Researcher: The target is the DNA polymerase III chi subunit from Fluviicoccus: MTVSRASFYLLKQDSPERLMQTACRLAARAVAEGKTLFIQTRDEAQAAALDEWLWSFPAESFLPHQRIGVDDVLSAPVRFGPKSAAPFGDICLNVSSRPVEHPERYQRVLELFAPDDASRQAARQRWQNYKQLGFSLDHNEV

The starting binder is a 78-residue minibinder: GEEEGEEEEEEEVEEEARRTGLSRAEVRRRNARKRLRGLASAFERHSKRAAGDPAMQRVLYDEAAEYLERILAYALAQ

The predicted pose of the binder on its target:
């Protein structure tokens, strides 16, 4: 019986660039492993910013990606936006600081959070929720 | 935002040019060739996975075309 996993990634620097770069590196890893990925953004503005980063970072990568709400059929391995849509994918990468809806649907959830006090407290609340749901948990610094 | 990403990329090119003794244009061309090789390799991998999936094939070709345009624009930037 497979237990869902949640991995938390503390950004060492509070910068939008570090957040986007980290998200792109994790997306590249997931795609290289043959997984599909939903990236939950805060809002449409963050989704637009992420779109631009996915075209150019990592520099040598090709990460087919589709923004939810723009395309009719979601077939790309990377899909992103503030709101999820079917097909949900293998992995959810959360850059929104909001809870992931129905996190049990994913094999794994990757939680990025910034080092400021408010973001740390919001991440702690999400950590406790995953613990109550019986997820396997780990944390990293990036 | 998007303008800031381009400025950071230009600074990286300038720093690499300084370290290597190459012109900025030569650094960009070297980096563009690396990006083109990465695109070709990944595209082939995704194409194999998309066999029998016309929607994914359309996405792959549309995405590859856009990536190529961006790589060429980067290579020709001043």
């Amino acid at each position: 019986m497979t237990v869902s996993r949640a991995s938390f990634y503390l950004l060492k620097q509070d910068s939008p660039e570090r957040l986007m770069q980290t998200a792109c590196r994790l997306a590249a890893r997931a795609v290289a492993e043959g997984k599909t990925l939903f990236i939950q953004t805060r809002d449409e503005a963050q989704a637009a910013a992420l779109d631009e980063w996915l075209w150019s970072f990592p520099a040598e990568s090709f990460l087919p990606h589709q923004r939810i709400g723009v395309d009719d059929v979601l077939s790309a391995p990377v899909r992103f936006g503030p709101k999820s849509a079917a097909p949900f994918g293998d992995i959810c990468l959360n850059v929104s600081s909001r809870p992931v809806e129905h996190p049990e649907r994913y094999q794994r959830v990757l939680e990025l959070f910034a080092p400021d006090d408010a973001s740390r407290q919001a991440a702690r609340q999400r950590w406790q929720n995953y613990k109550q749901l019986g997820f396997s948990l780990d944390h990293n610094e990036v | 935002g998007e303008e800031e990403g381009e400025e950071e990329e230009e600074e990286e090119v300038e720093e690499e040019a300084r370290r290597t003794g190459l012109s900025r244009a030569e650094v960009r061309r070297r980096n563009a060739r690396k990006r083109l090789r990465g695109l070709a390799s990944a595209f082939e991998r995704h194409s194999k996975r998309a066999a029998g999936d016309p929607a994914m094939q359309r996405v792959l070709y549309d995405e590859a075309a856009e990536y190529l345009e961006r790589i060429l624009a980067y290579a020709l930037a001043q």

Where do they meet?

Modeller: Binder helices 2 and 3 surround F62 and P64 in a target loop. Helix 3 also lies against target W55 and forms a salt bridge to target E52, while helix 1 passes near target E17. Every structure and binding outcome here is a model's output, not a measurement.

Researcher: In the first trial, suppose we swap E to L at binder position 9. Is that an upgrade?

Modeller: No, it is predicted to be a wash. E9, in helix 1, has no stable target contact, and leucine only grazes target S56, probably burying too little surface to matter. Binder R35 gains hydrogen bonds to the target backbone, without evident benefit. The starting sequence remains the working design.

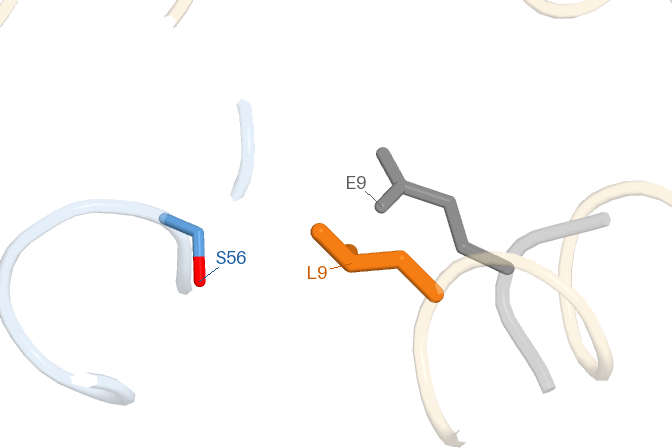
E to L at position 9 beside target S56, with the old side chain gray, the new one orange and target residues blue. The close-ups each come from a single predicted structure, whose polar contacts are dashed; the description keeps to bonds found in a majority of the models.

Researcher: What's the binding verdict on L to F at position 39?

Modeller: Favorable: stronger predicted binding. Both side chains reach from helix 2 to target F62, but an aromatic ring may fit that ring better. Elsewhere, binder V59 and Y67 gain contacts while M56 and L60 lose some. F39 joins the working design.

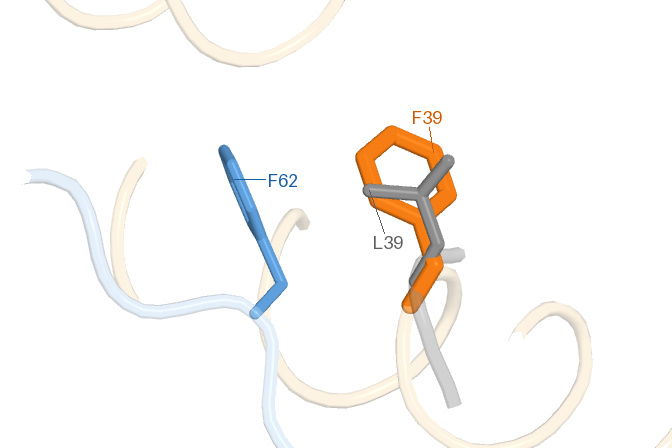
L to F at position 39, with target F62.

Researcher: What do E to L at position 8 and F to L at position 43 do to the interaction?

Modeller: They loosen it in the prediction, so neither is kept. L8 retains contact with target E17 and W53 and removes a like-charge pairing with E17. In helix 2, however, F43 rests against target F62, which leucine hardly reaches. That loss may outweigh the charge relief.

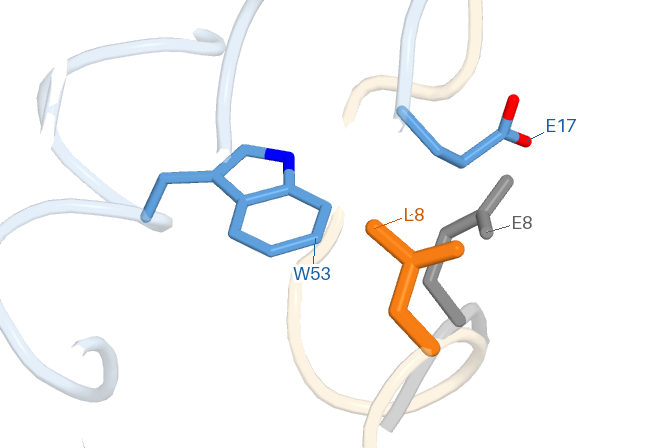
E to L at position 8, with target E17 and W53.

Researcher: Would G to V at position 5, with G to E at position 38, be an upgrade?

Modeller: Yes, a predicted upgrade, and both are kept. G5 has no lasting contact, whereas valine nestles against target E52, W53 and F57. E38 meets target E60, which glycine only skims. Binder E8 and E9 now reach target F57, and E9 hydrogen-bonds to target S56. Helix 1 appears better seated, and replacing glycines may steady both helices, but the credit is shared.

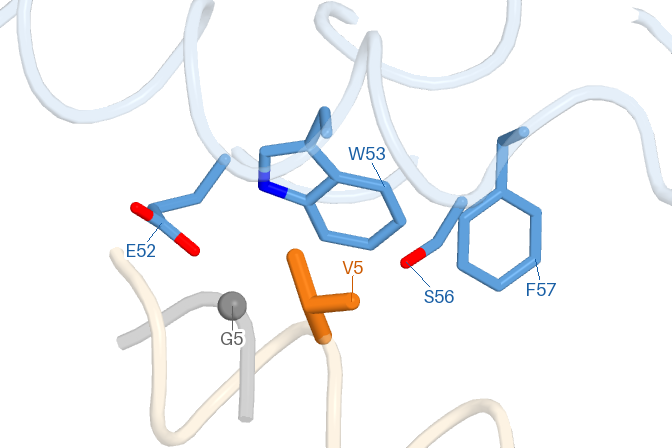
G to V at position 5, with target E52, W53, S56 and F57.

Researcher: What's the verdict on H to L at position 46 plus Y to F at position 67?

Modeller: Very unfavorable: predicted binding is far weaker, with no reliable placement of the binder. H46 sits against target F62 and P64, and Y67 against target W55, S61 and F62. Both substitutions remove polar groups that may help position the binder around this loop. Both are dropped.

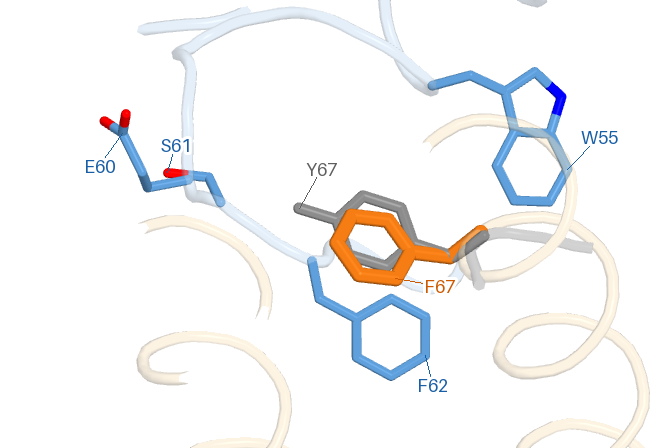
Y to F at position 67, overlaid on the earlier design's pose, with target W55, E60, S61 and F62.

Researcher: Say what Y to R at position 74 does to the interaction.

Modeller: It loosens the modelled interaction. Y74, in helix 3, has no persistent target contact, while arginine hydrogen-bonds to target S56. The contacts don't explain the decline, though exposed hydrogen bonds often gain little because water competes for them. Y74 stays.

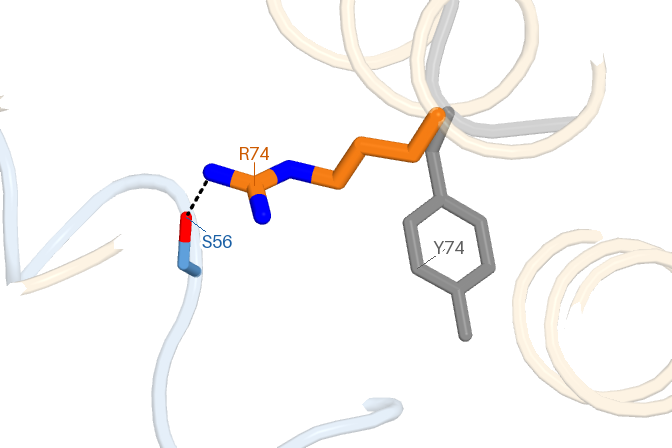
Y to R at position 74, with target S56.

Researcher: Suppose we try E to D at position 8 and F to Y at position 39. An upgrade?

Modeller: No, a steep predicted downgrade, with no trustworthy pose. E8 hydrogen-bonds to target Q21 and leans on target W53 and F57; aspartate is shorter and less suited to helices. Tyrosine adds a hydroxyl that may be awkward to bury beside target F62. Either could be responsible, and neither is kept.

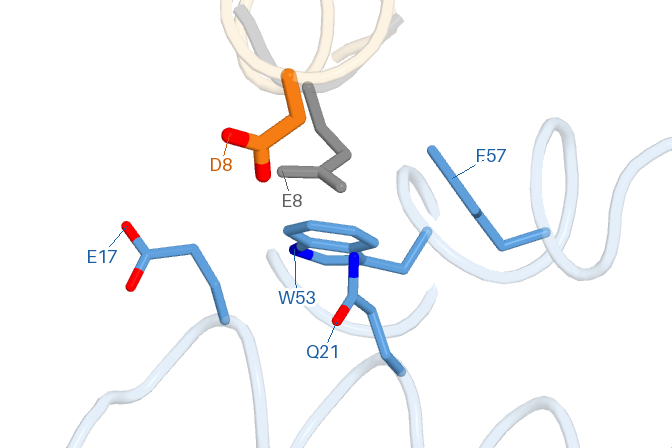
E to D at position 8, overlaid on the earlier design's pose, with target E17, Q21, W53 and F57.

Researcher: And the verdict on E to Q at position 2 with R to T at position 70?

Modeller: Unfavorable: much weaker predicted binding and an uncertain pose. E2 lies against the similarly charged target E52, so neutralizing it should be mild. R70, in helix 3, forms the salt bridge to that same glutamate and lies along target W55. Short, neutral threonine cannot replace it, making it the likelier cause. The working design stands.

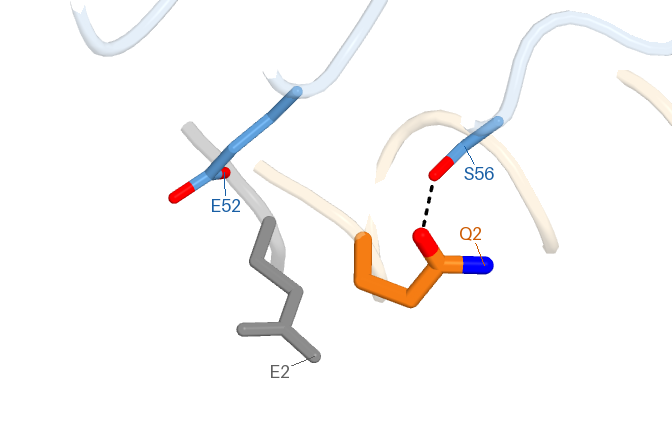
E to Q at position 2, with target E52 and S56.

Researcher: How do E to V at position 8 and A to D at position 55 affect the interaction?

Modeller: They are predicted to tighten it, and both carry forward. V8 gives up the hydrogen bond to target Q21 but stays against target W53 and F57, whose rings plausibly prefer a nonpolar neighbor. In helix 3, A55 only brushes target V73 and S75, while aspartate makes fuller contact with V73. Either substitution could supply the gain.

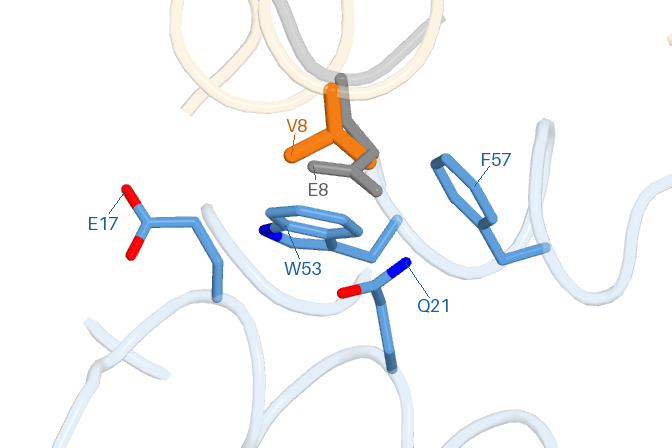
E to V at position 8, with target E17, Q21, W53 and F57.

Researcher: Would M to T at position 56 and R to W at position 70 be an upgrade?

Modeller: No, a large predicted downgrade, and the binder adopts a different pose. Position 56 moves from target S75 to E60. W70 lands on target P64, L74, S75 and A76, hydrogen-bonding to the S75 backbone. These new contacts apparently cannot compensate for leaving the original arrangement, with its salt bridge to target E52. Neither is kept.

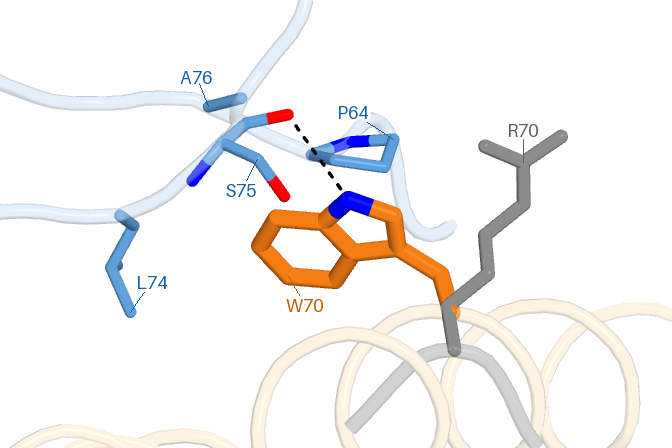
R to W at position 70, with the old binder overlaid on the new pose, beside target P64, L74, S75 and A76.

Researcher: What's the verdict on E to Q at position 4 and F to M at position 39?

Modeller: Strongly unfavorable in the prediction, so both are dropped. Position 4 only skims target E17 and W53 either way. M39 still meets target F62, and although binder Y67 loses target S61, other contacts appear. The contacts don't explain so large a drop, but it fits a preference for phenylalanine at 39.

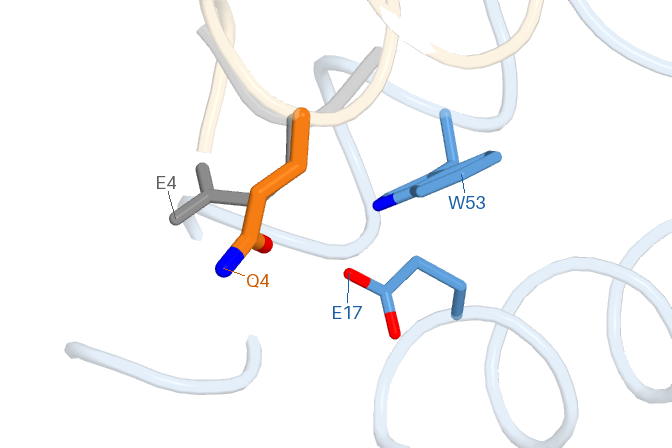
E to Q at position 4, with target E17 and W53.

Researcher: Say what E to D at position 4 and L to V at position 60 do.

Modeller: They loosen the predicted interaction. D4 puts its negative charge near target E17, which E4 only grazes. L60, in helix 3, presses against target F62, and the shorter valine scarcely reaches it. Repulsion and poorer packing could both contribute. The working design is unchanged.

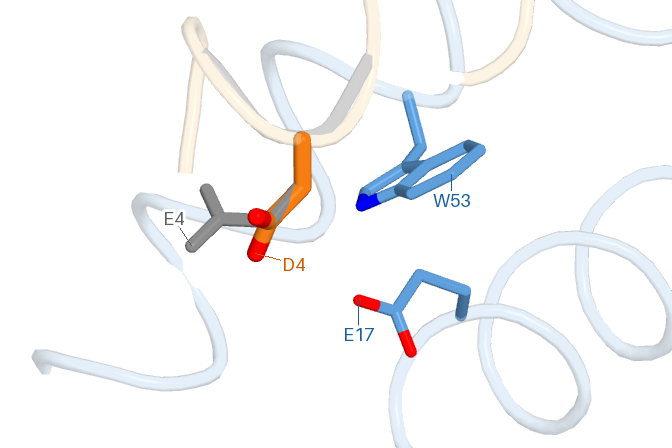
E to D at position 4, with target E17 and W53.

Researcher: Suppose we swap M to F at position 56 and E to S at position 63. Is that an upgrade?

Modeller: Yes, an upgrade by prediction. M56 touches target S75, while phenylalanine spreads across S75, A76 and P77. The backbone of binder D55 also gains a hydrogen bond to S75. S63 loses glutamate's hydrogen bonds to target H65 but remains against target W55, F62 and P64. Broader loop coverage and less charge among these nonpolar residues may both help. Both enter the working design.

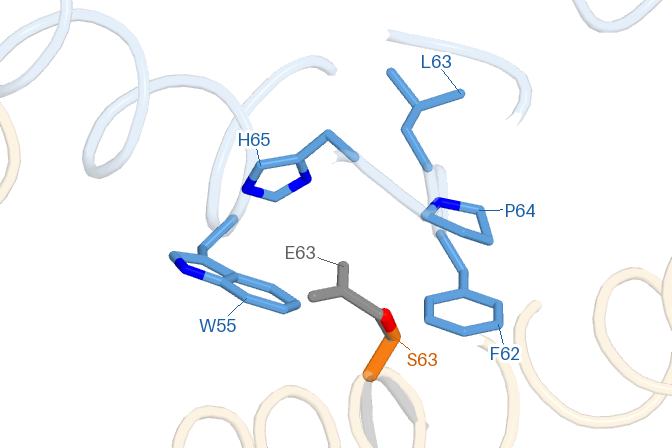
E to S at position 63, with target W55, F62, L63, P64 and H65.

Researcher: What's the verdict on R to F at position 49 with R to M at position 70?

Modeller: Unfavorable: far weaker predicted binding, with no dependable pose. R49, in helix 2, has only glancing contact with target V31 and G34. Methionine at 70 might still cover target W55, but cannot pair with target E52, so the missing charge is a plausible cause. Both arginines stay.

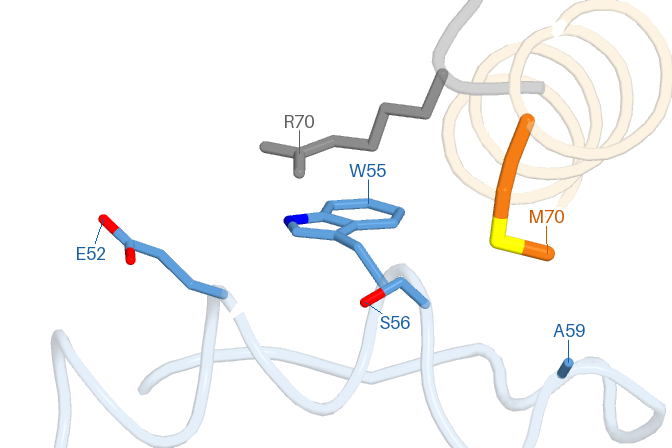
R to M at position 70, with target E52, W55, S56 and A59.

Researcher: What do V to L at position 59 and R to A at position 70 do to the interaction?

Modeller: They loosen it sharply in the prediction, leaving the pose unresolved. V59 rests against target Q66, where leucine adds bulk. Alanine removes the side chain that reaches target E52 and W55, again pointing toward R70, though L59 may contribute. Both are discarded.

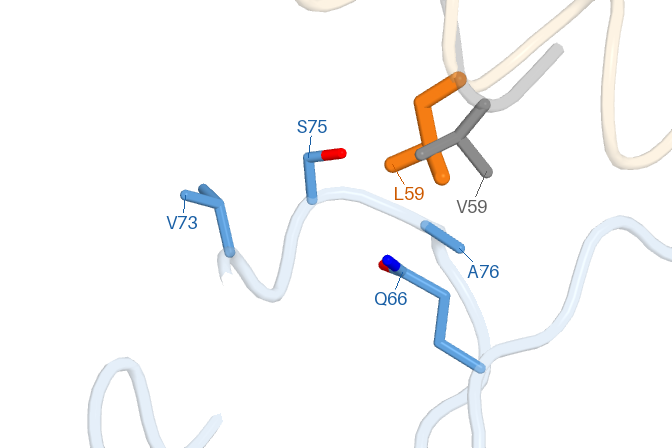
V to L at position 59, overlaid on the earlier design's pose, with target Q66, V73, S75 and A76.

Researcher: Would V to T at position 8 and E to K at position 66 be an upgrade?

Modeller: No, a predicted downgrade, and neither is kept. V8 contacts target E17, W53 and F57, whereas the more polar threonine only brushes target Q21 and W53. Binder V5 and E9 also lose target F57. Position 66 stays against target W55 despite its reversed charge, so a loosened helix 1 is the more visible explanation.

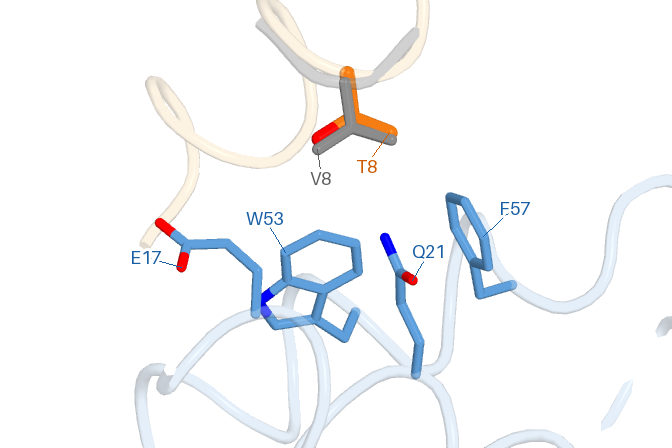
V to T at position 8, with target E17, Q21, W53 and F57.

Researcher: What's the verdict on E to T at position 9 and D to E at position 55?

Modeller: Unfavorable: much weaker predicted binding. E9 hydrogen-bonds to target S56 and touches target F57; threonine does neither, and binder V5 loses target E52. E55 preserves aspartate's contacts with target V73 and S75. Position 9, indifferent to leucine earlier, may matter now that helix 1 is engaged. Both are dropped.

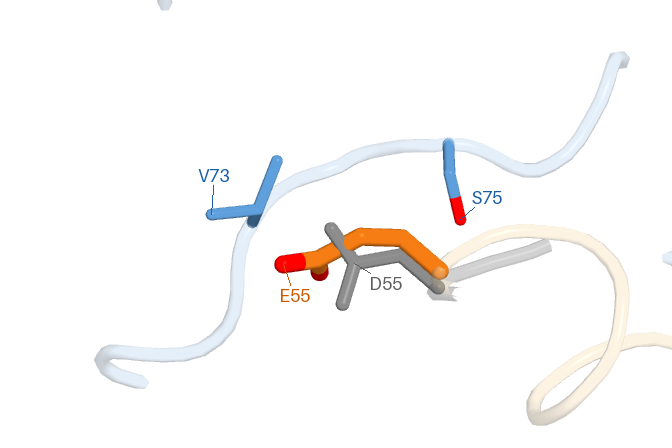
D to E at position 55, with target V73 and S75.

Researcher: Which design is best overall?

Modeller: The working design carrying V5, V8, E38, F39, D55, F56 and S63, with a confident modelled interface and far stronger predicted binding than the start: GEEEVEEVEEEEVEEEARRTGLSRAEVRRRNARKRLREFASAFERHSKRAAGDPDFQRVLYDSAAEYLERILAYALAQ

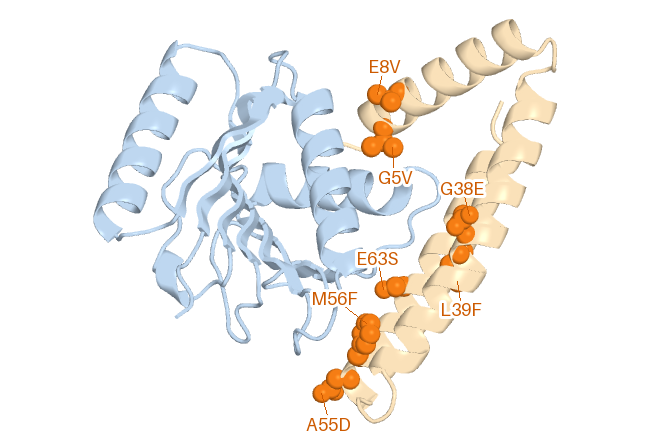
The final complex, with the target pale blue, the binder pale orange and side chains that differ from the start as orange spheres.

Researcher: What does this target want from a binder?

Modeller: The predictions favor enclosing target F62 with phenylalanine at binder position 39, supported by A42, H46, L60 and Y67. They favor arginine at 70, pairing with target E52 and covering W55; every replacement fares far worse, although each comes with another substitution.

In helix 1, they favor compact nonpolar side chains at 5 and 8 against target W53 and F57, with glutamate at 9 reaching target S56. In helix 3, they favor an aromatic ring at 56 across target S75 to P77, together with a small neutral residue at 63.

They suggest avoiding shorter side chains at 43 and 60, tyrosine or methionine at 39, aspartate near target E17, and removing the polar groups at 46 and 67 together. Most of these preferences rest on paired substitutions, so individual contributions remain inferences.